Interviewer: The target is a phage tail assembly chaperone-like domain-containing protein from Bradyrhizobium.

Target sequence: MNIHYNGTTGQIMSYGFGADHGDGFEDSHFPGCKVAIIPDQPIDARTQRFDAGTWKVVDKDVPDPPPDRMWQVRGAVISELTETDRFVLPDFPISETARAAWVDYRKALRDSSKGRATPADVLSVIPSRPDGVDGFQWLRSQLAAPGA

Starting minibinder: QKESPYYIFILVKDKNGNLVLASAEVDSSEEAFEVIEEARKIAKGRVHIQVMLVDFVDYEKFSSGAKKYKFSPPALFKYLRQIFQ

Predicted complex (target, then binder):
Amino acid sequence: MNIHYNGTTGQIMSYGFGADHGDGFEDSHFPGCKVAIIPDQPIDARTQRFDAGTWKVVDKDVPDPPPDRMWQVRGAVISELTETDRFVLPDFPISETARAAWVDYRKALRDSSKGRATPADVLSVIPSRPDGVDGFQWLRSQLAAPGA
Amino acid sequence: QKESPYYIFILVKDKNGNLVLASAEVDSSEEAFEVIEEARKIAKGRVHIQVMLVDFVDYEKFSSGAKKYKFSPPALFKYLRQIFQ
Repeated sequence: MNIHYNGTTGQIMSYGFGADHGDGFEDSHFPGCKVAIIPDQPIDARTQRFDAGTWKVVDKDVPDPPPDRMWQVRGAVISELTETDRFVLPDFPISETARAAWVDYRKALRDSSKGRATPADVLSVIPSRPDGVDGFQWLRSQLAAPGA
Repeated sequence: QKESPYYIFILVKDKNGNLVLASAEVDSSEEAFEVIEEARKIAKGRVHIQVMLVDFVDYEKFSSGAKKYKFSPPALFKYLRQIFQ
């Protein structure tokens, strides 16, 4: 497998599979990052780093702090917009009423962060999907946990 | 504590030869690894696959020049089976 890592910190930026990368390939998408080819293994980029001195994935001395909940909400909105792209296509096999509901849902997603600075405020204006699924249930539950 | 979401990016050519960026979001590193192992199996190792933390991804910049589709993991597997079967 290939990994893309920060040459200074050892932070693992990405990992995966493909034929097109060799050791020491510089990734212009992440300045200061390099590629290493390593044996296939599970990777947790929050708790592990790449040690170029030993050529191994090792535990971090200090794991990454808990994620920024606002970044998670923004990422989830982007993901949900991409997940629902097909429902607004003219040839997707749903009624025009159902398609219009998906258009409205997607507008609520695009507008959700406008003028809102907290995860709770953003999530409060996101409706359930037209199919009755809450695509943000996990994030809502995290904010509703004890201490929310 | 629950981990940040991961983007899984798969670069593939469709049946018309168009370059496609197929992607999925998952909620943990363990789920990410399971998804890429299944995707690699379906594609018989013939795809470029990358997993990134959401915190590190500029999706708009990263996906430049390809058709972009985002899937749930089950929908991603269905899409890949259509291409590789």

Designer: All structures here are modeled, and every verdict on binding is a prediction drawn from them, not a measurement.

Interviewer: The first trial is F33->L, in the binder's first helix. What happens?

Designer: Computed binding goes down. Leucine keeps the position hydrophobic but gives up the aromatic ring. Neither version has a reliable placement on the target, so I can't point to a lost contact. The starting design remains the parent, the best so far.

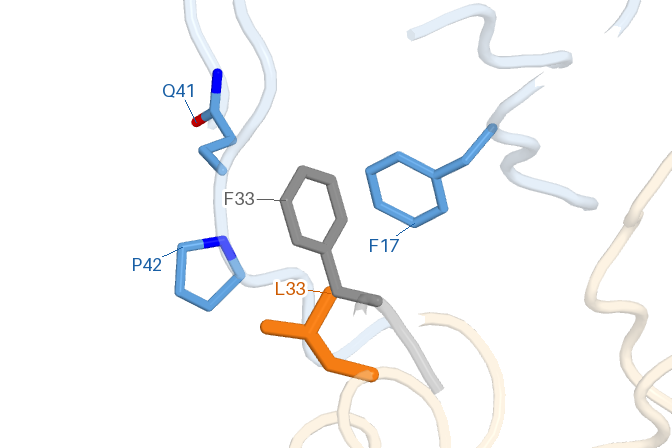
F33->L near target F17, Q41 and P42, with the old side chain gray, the new one orange and target residues blue. In every panel, a dashed line is a polar contact in that particular model; only those that persist from model to model count as bonds in the text.

Interviewer: What about Y6->W/E25->D, in the first and second strands?

Designer: The pair is disfavored by the calculation. One mutation enlarges a ring and removes its hydroxyl, while the other shortens an acidic side chain. Docking stays uncertain and their effects can't be separated, so both are dropped.

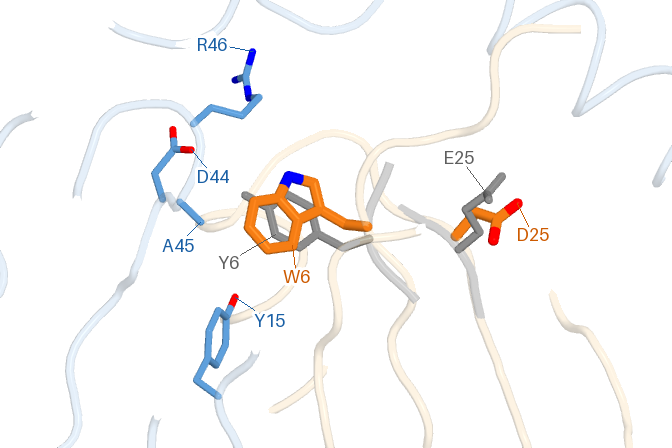
Y6->W/E25->D, with target Y15, D44, A45 and R46.

Interviewer: And Y69->H, in the fourth strand?

Designer: It is predicted to be tolerated, with essentially no change. The smaller, more polar ring leaves the binder's position as doubtful as before, and the parent keeps tyrosine.

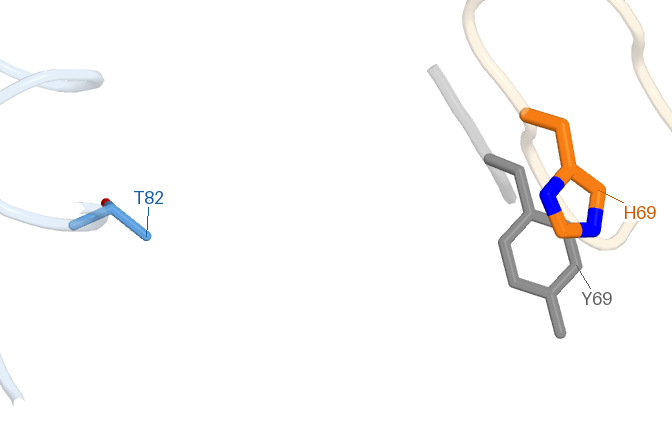
Y69->H, with target T82.

Interviewer: How does M52->F fare in the third strand?

Designer: It is predicted to be damaging. A rigid ring has fewer ways to fit than flexible methionine, but without a trustworthy complex that is only a possible reason. Methionine stays.

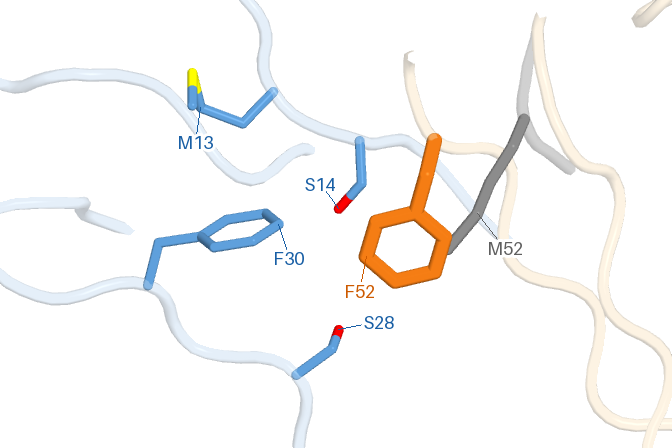
M52->F, with target M13, S14, S28 and F30.

Interviewer: What does R40->V/Q50->P do?

Designer: Computed binding falls, and neither is kept. Valine removes a charge from the first helix and is a weaker helix former, while proline takes a backbone hydrogen-bond donor from the third strand. Either could hurt, and no dependable interface exists to tell us which.

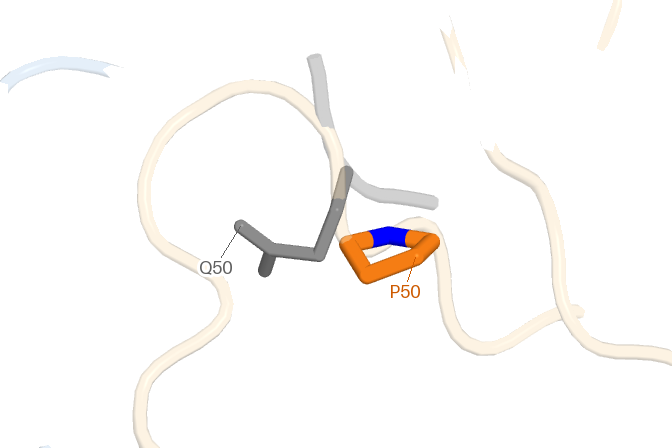
The Q50->P site from R40->V/Q50->P, with no target residue near enough to draw.

Interviewer: And I36->K/M52->H?

Designer: The calculation disfavors it. Hydrophobic side chains in the first helix and third strand become polar, which might cost packing within the binder or against the target. The placement is still unresolved, so contacts offer no explanation. We stay with the starting design.

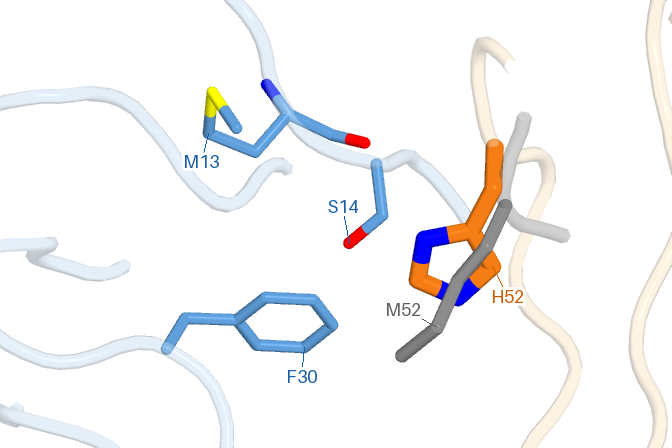
The M52->H site from I36->K/M52->H, with target M13, S14 and F30.

Interviewer: What comes of H48->S, also in the third strand?

Designer: It is predicted to be advantageous, and it becomes the parent. The binder now has a credible docked position, with serine just grazing target F17, G18 and H21. Such light contact suggests that the benefit lies in removing histidine's bulk, perhaps letting the strand approach this target loop.

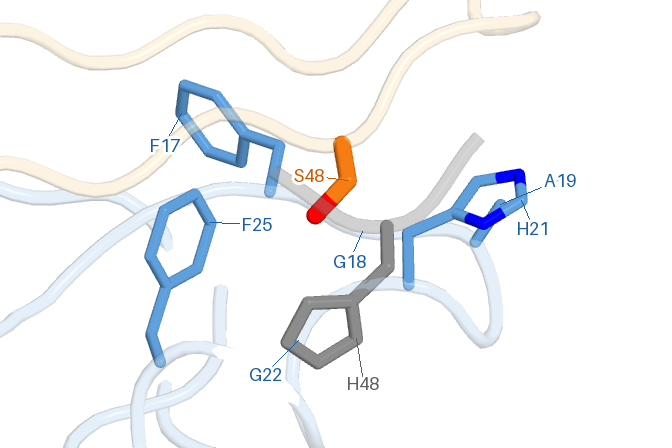
H48->S, with target F17, G18, A19, H21 and F25.

Interviewer: On that parent, how does the loop mutation G65->K do?

Designer: Computed binding goes down. Glycine has no lasting contact with the target, yet with lysine the docking becomes uncertain again. The loop may need backbone angles that glycine adopts easily, though the contacts don't establish that. Glycine is retained.

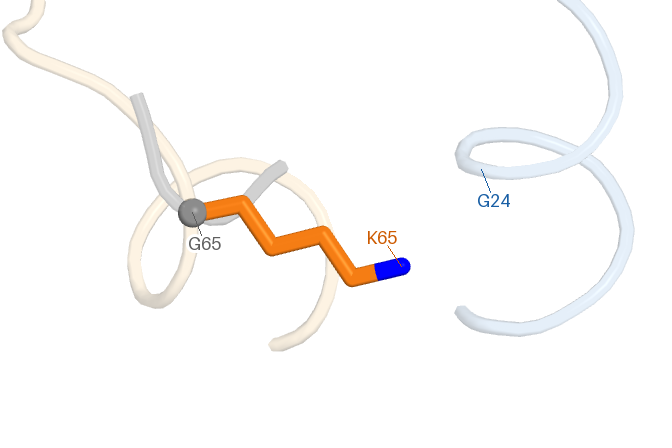
G65->K overlaid on the parent's pose, with target G24.

Interviewer: And Y59->R, in the same loop?

Designer: That is predicted to be damaging, so it is discarded. Tyrosine doesn't consistently touch the target, but arginine leaves the complex poorly defined. The ring might support the loop's shape, although I have no contact evidence for that.

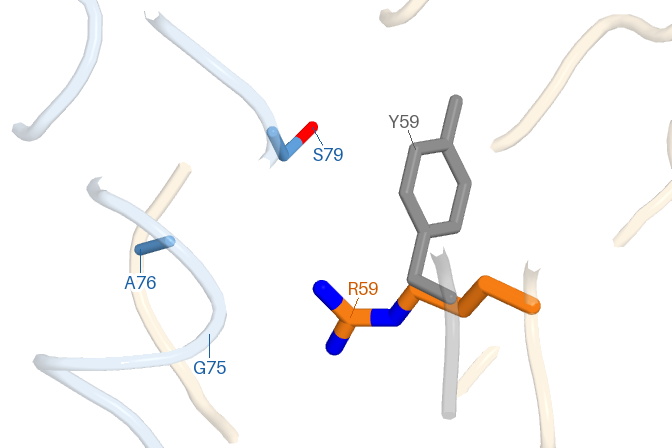
Y59->R overlaid on the parent's pose, with target G75, A76 and S79.

Interviewer: What about S63->F, also in that loop?

Designer: The calculation favors it, and it joins the parent. Serine only brushes target G24, whereas phenylalanine rests against both G24 and F25. Glycine leaves room for a ring, and F25 offers an aromatic partner, which plausibly explains the gain.

The binder also shifts. Its F33 now meets target M1 and its S48 meets target F25, while its S4 loses a hydrogen bond to target R46.

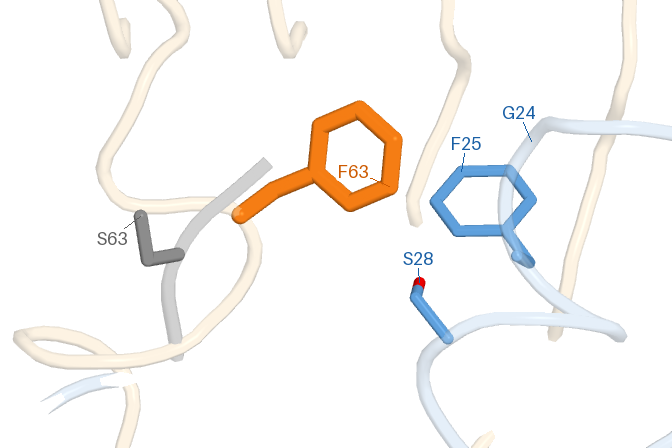
S63->F, with target G24, F25 and S28.

Interviewer: What happens with S48->H, restoring the original residue?

Designer: Computed binding drops sharply. Serine sits against target F25 in the parent, and with histidine the model no longer settles on a placement. Both directions of this swap agree, supporting the inference that this spot has little room for a ring. Serine stays.

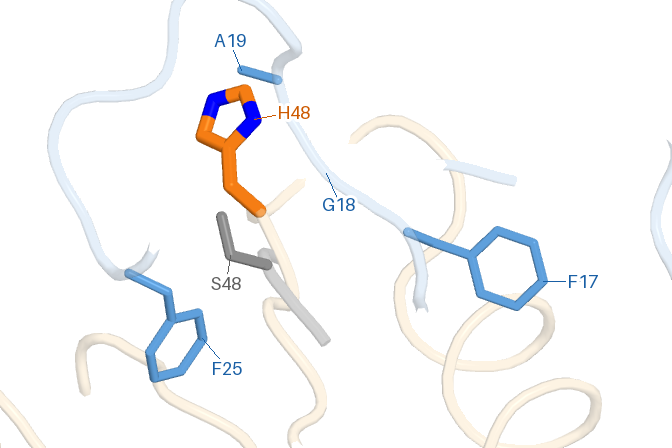
S48->H overlaid on the parent's pose, with target F17, G18, A19 and F25.

Interviewer: And Q50->L, further along that strand?

Designer: It is predicted to be severely damaging. Glutamine hydrogen-bonds to target N2 and S14 while lying against F25. Leucine is similar in size, but its side chain cannot make those bonds, and reliable docking disappears. The site probably needs a polar tip as well as packing, so the parent keeps glutamine.

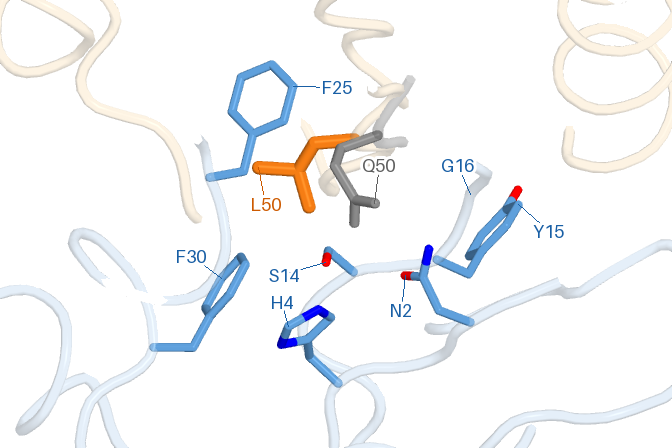
Q50->L overlaid on the parent's pose, with target N2, S14, Y15 and F25.

Interviewer: How does M52->R/D58->E come out?

Designer: The calculation strongly disfavors it, and neither mutation carries forward. In the parent, methionine nestles against target S14 and F30, and the loop aspartate touches target W138. The variant has no dependable pose. Arginine brings charge to a partly hydrophobic site, and glutamate lengthens a side chain already in contact, so either could be responsible. The earlier trials at position 52 also fit a preference for methionine, though only phenylalanine is tested alone.

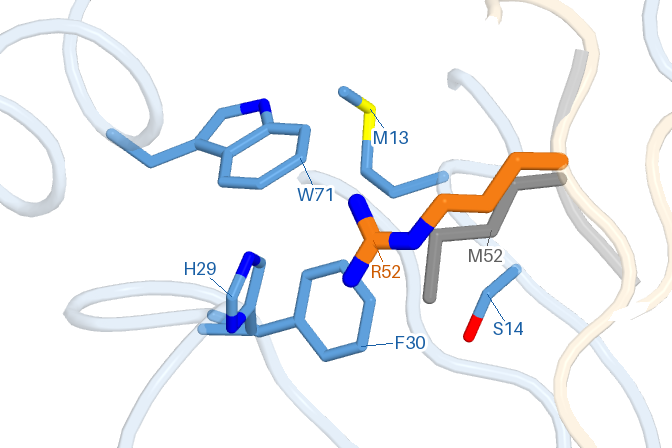
The M52->R site from M52->R/D58->E, overlaid on the parent's pose, with target M13, S14, H29 and F30.

Interviewer: What about E37->K/V51->A, in the first helix and third strand?

Designer: Computed binding goes up, giving a new parent. Glutamate lies against target F17 but close to the negative charge of target D40. Lysine keeps the F17 contact and removes that likely repulsion. Alanine, like valine, touches target Y15 and forms a backbone hydrogen bond with it. Charge relief is a reasonable explanation, but neither mutation is tested alone.

The pose moves too. Binder S4 regains its bond to target R46, and binder P5 and Y6 pick up packing against target P67 and Y15. Meanwhile, binder Y6 loses a hydrogen bond to target D44, binder F33 leaves target M1, and binder R40 loses its salt bridge to target D40.

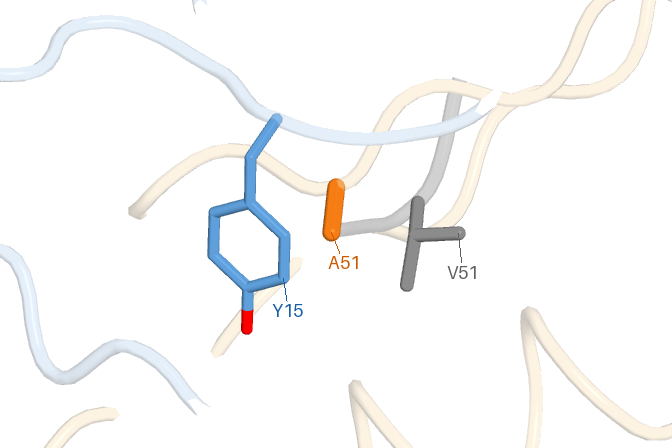
The V51->A site from E37->K/V51->A, with target Y15.

Interviewer: And E25->K/V47->A?

Designer: The pair is predicted to be advantageous, and both enter the parent. Local contacts don't explain why. Strand position 25 has no persistent target contact with either charge, and loop position 47 only skims target F17, G18 and A19 with either side chain.

Elsewhere, binder Y6 and R40 recover their links to target D44 and D40, and binder F62 settles against target F30. Binder P5 leaves target P67, and binder Y6 and S48 lose hydrogen bonds to the backbone of target I43 and D23. The benefit may be indirect, and I can't assign it to one mutation.

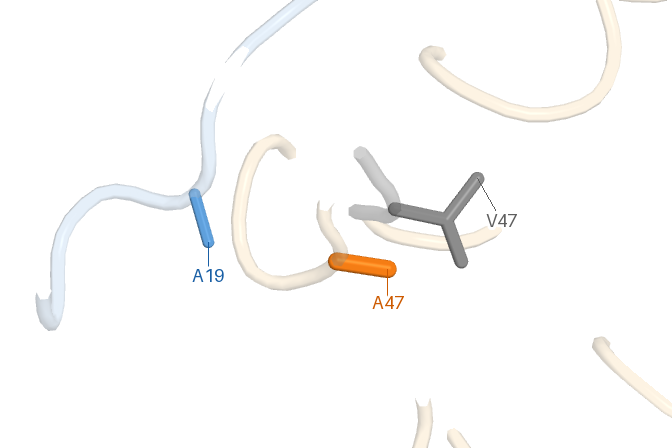
The V47->A site from E25->K/V47->A, with target A19.

Interviewer: What does the loop pair K61->R/S64->P do?

Designer: Computed binding falls steeply, so both are rejected. Lysine touches target S79 and forms a salt bridge with E80, while arginine holds no stable contact despite having the same charge. Position 64 stays clear of the target either way, but proline could reshape the loop, so arginine can't take the blame alone.

Binder F9 and L11 also lose their packing on target F25 and G24. Binder Y6 trades its bond to target D44 for one to the I43 backbone, and binder F33 returns to target M1, evidently without making up the loss.

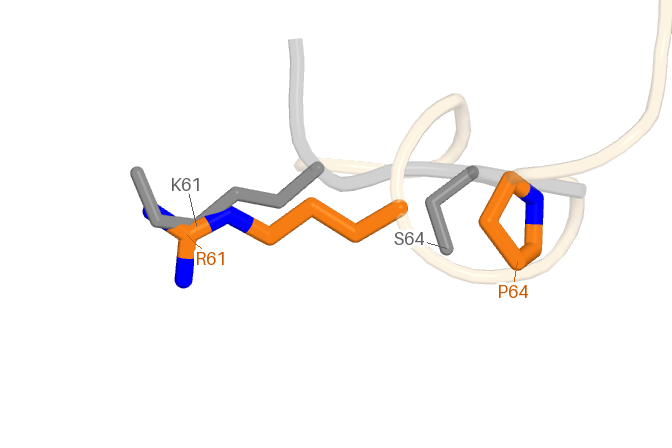
K61->R/S64->P, with no target residue near enough to draw.

Interviewer: Which design is best overall?

Designer: The one carrying E25->K/E37->K/V47->A/H48->S/V51->A/S63->F. Its predicted binding is far better than the starting design's, and its interface is modeled with confidence.

Final sequence: QKESPYYIFILVKDKNGNLVLASAKVDSSEEAFEVIKEARKIAKGRASIQAMLVDFVDYEKFFSGAKKYKFSPPALFKYLRQIFQ

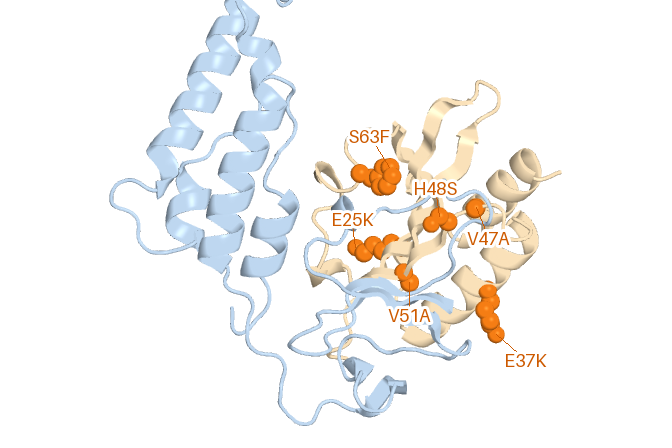
The final complex, with the target pale blue, the binder pale orange and the mutated side chains as orange spheres.

Interviewer: What does this target want from a binder?

Designer: The predictions favor a strand running along target Y15 to F17, held by backbone hydrogen bonds from binder A51 and I49. On that strand, they favor small serine at 48, flexible methionine at 52 against target S14 and F30, and glutamine at 50 to hydrogen-bond with target N2, S14 and the Y15 backbone.

Target F25 is the hydrophobic hub, contacted by binder F9, L11, L21, F62 and F63, with an aromatic ring preferred over serine at 63. Binder I36 covers target Y15 and F17, and binder F33 lies along target D40 to P42.

Around these, the model pairs opposite charges: binder K13 with target D23, binder R40 with target D40, binder D55 with target R46, and binder K61 with target E80. None is tested in isolation.

The predictions argue against histidine at binder position 48, leucine at 50, phenylalanine at 52, and replacing Y59 or G65 with long, positive side chains. More tentatively, they favor keeping acidic residues away from target D40 and preserving the loop that carries binder K61 to F63.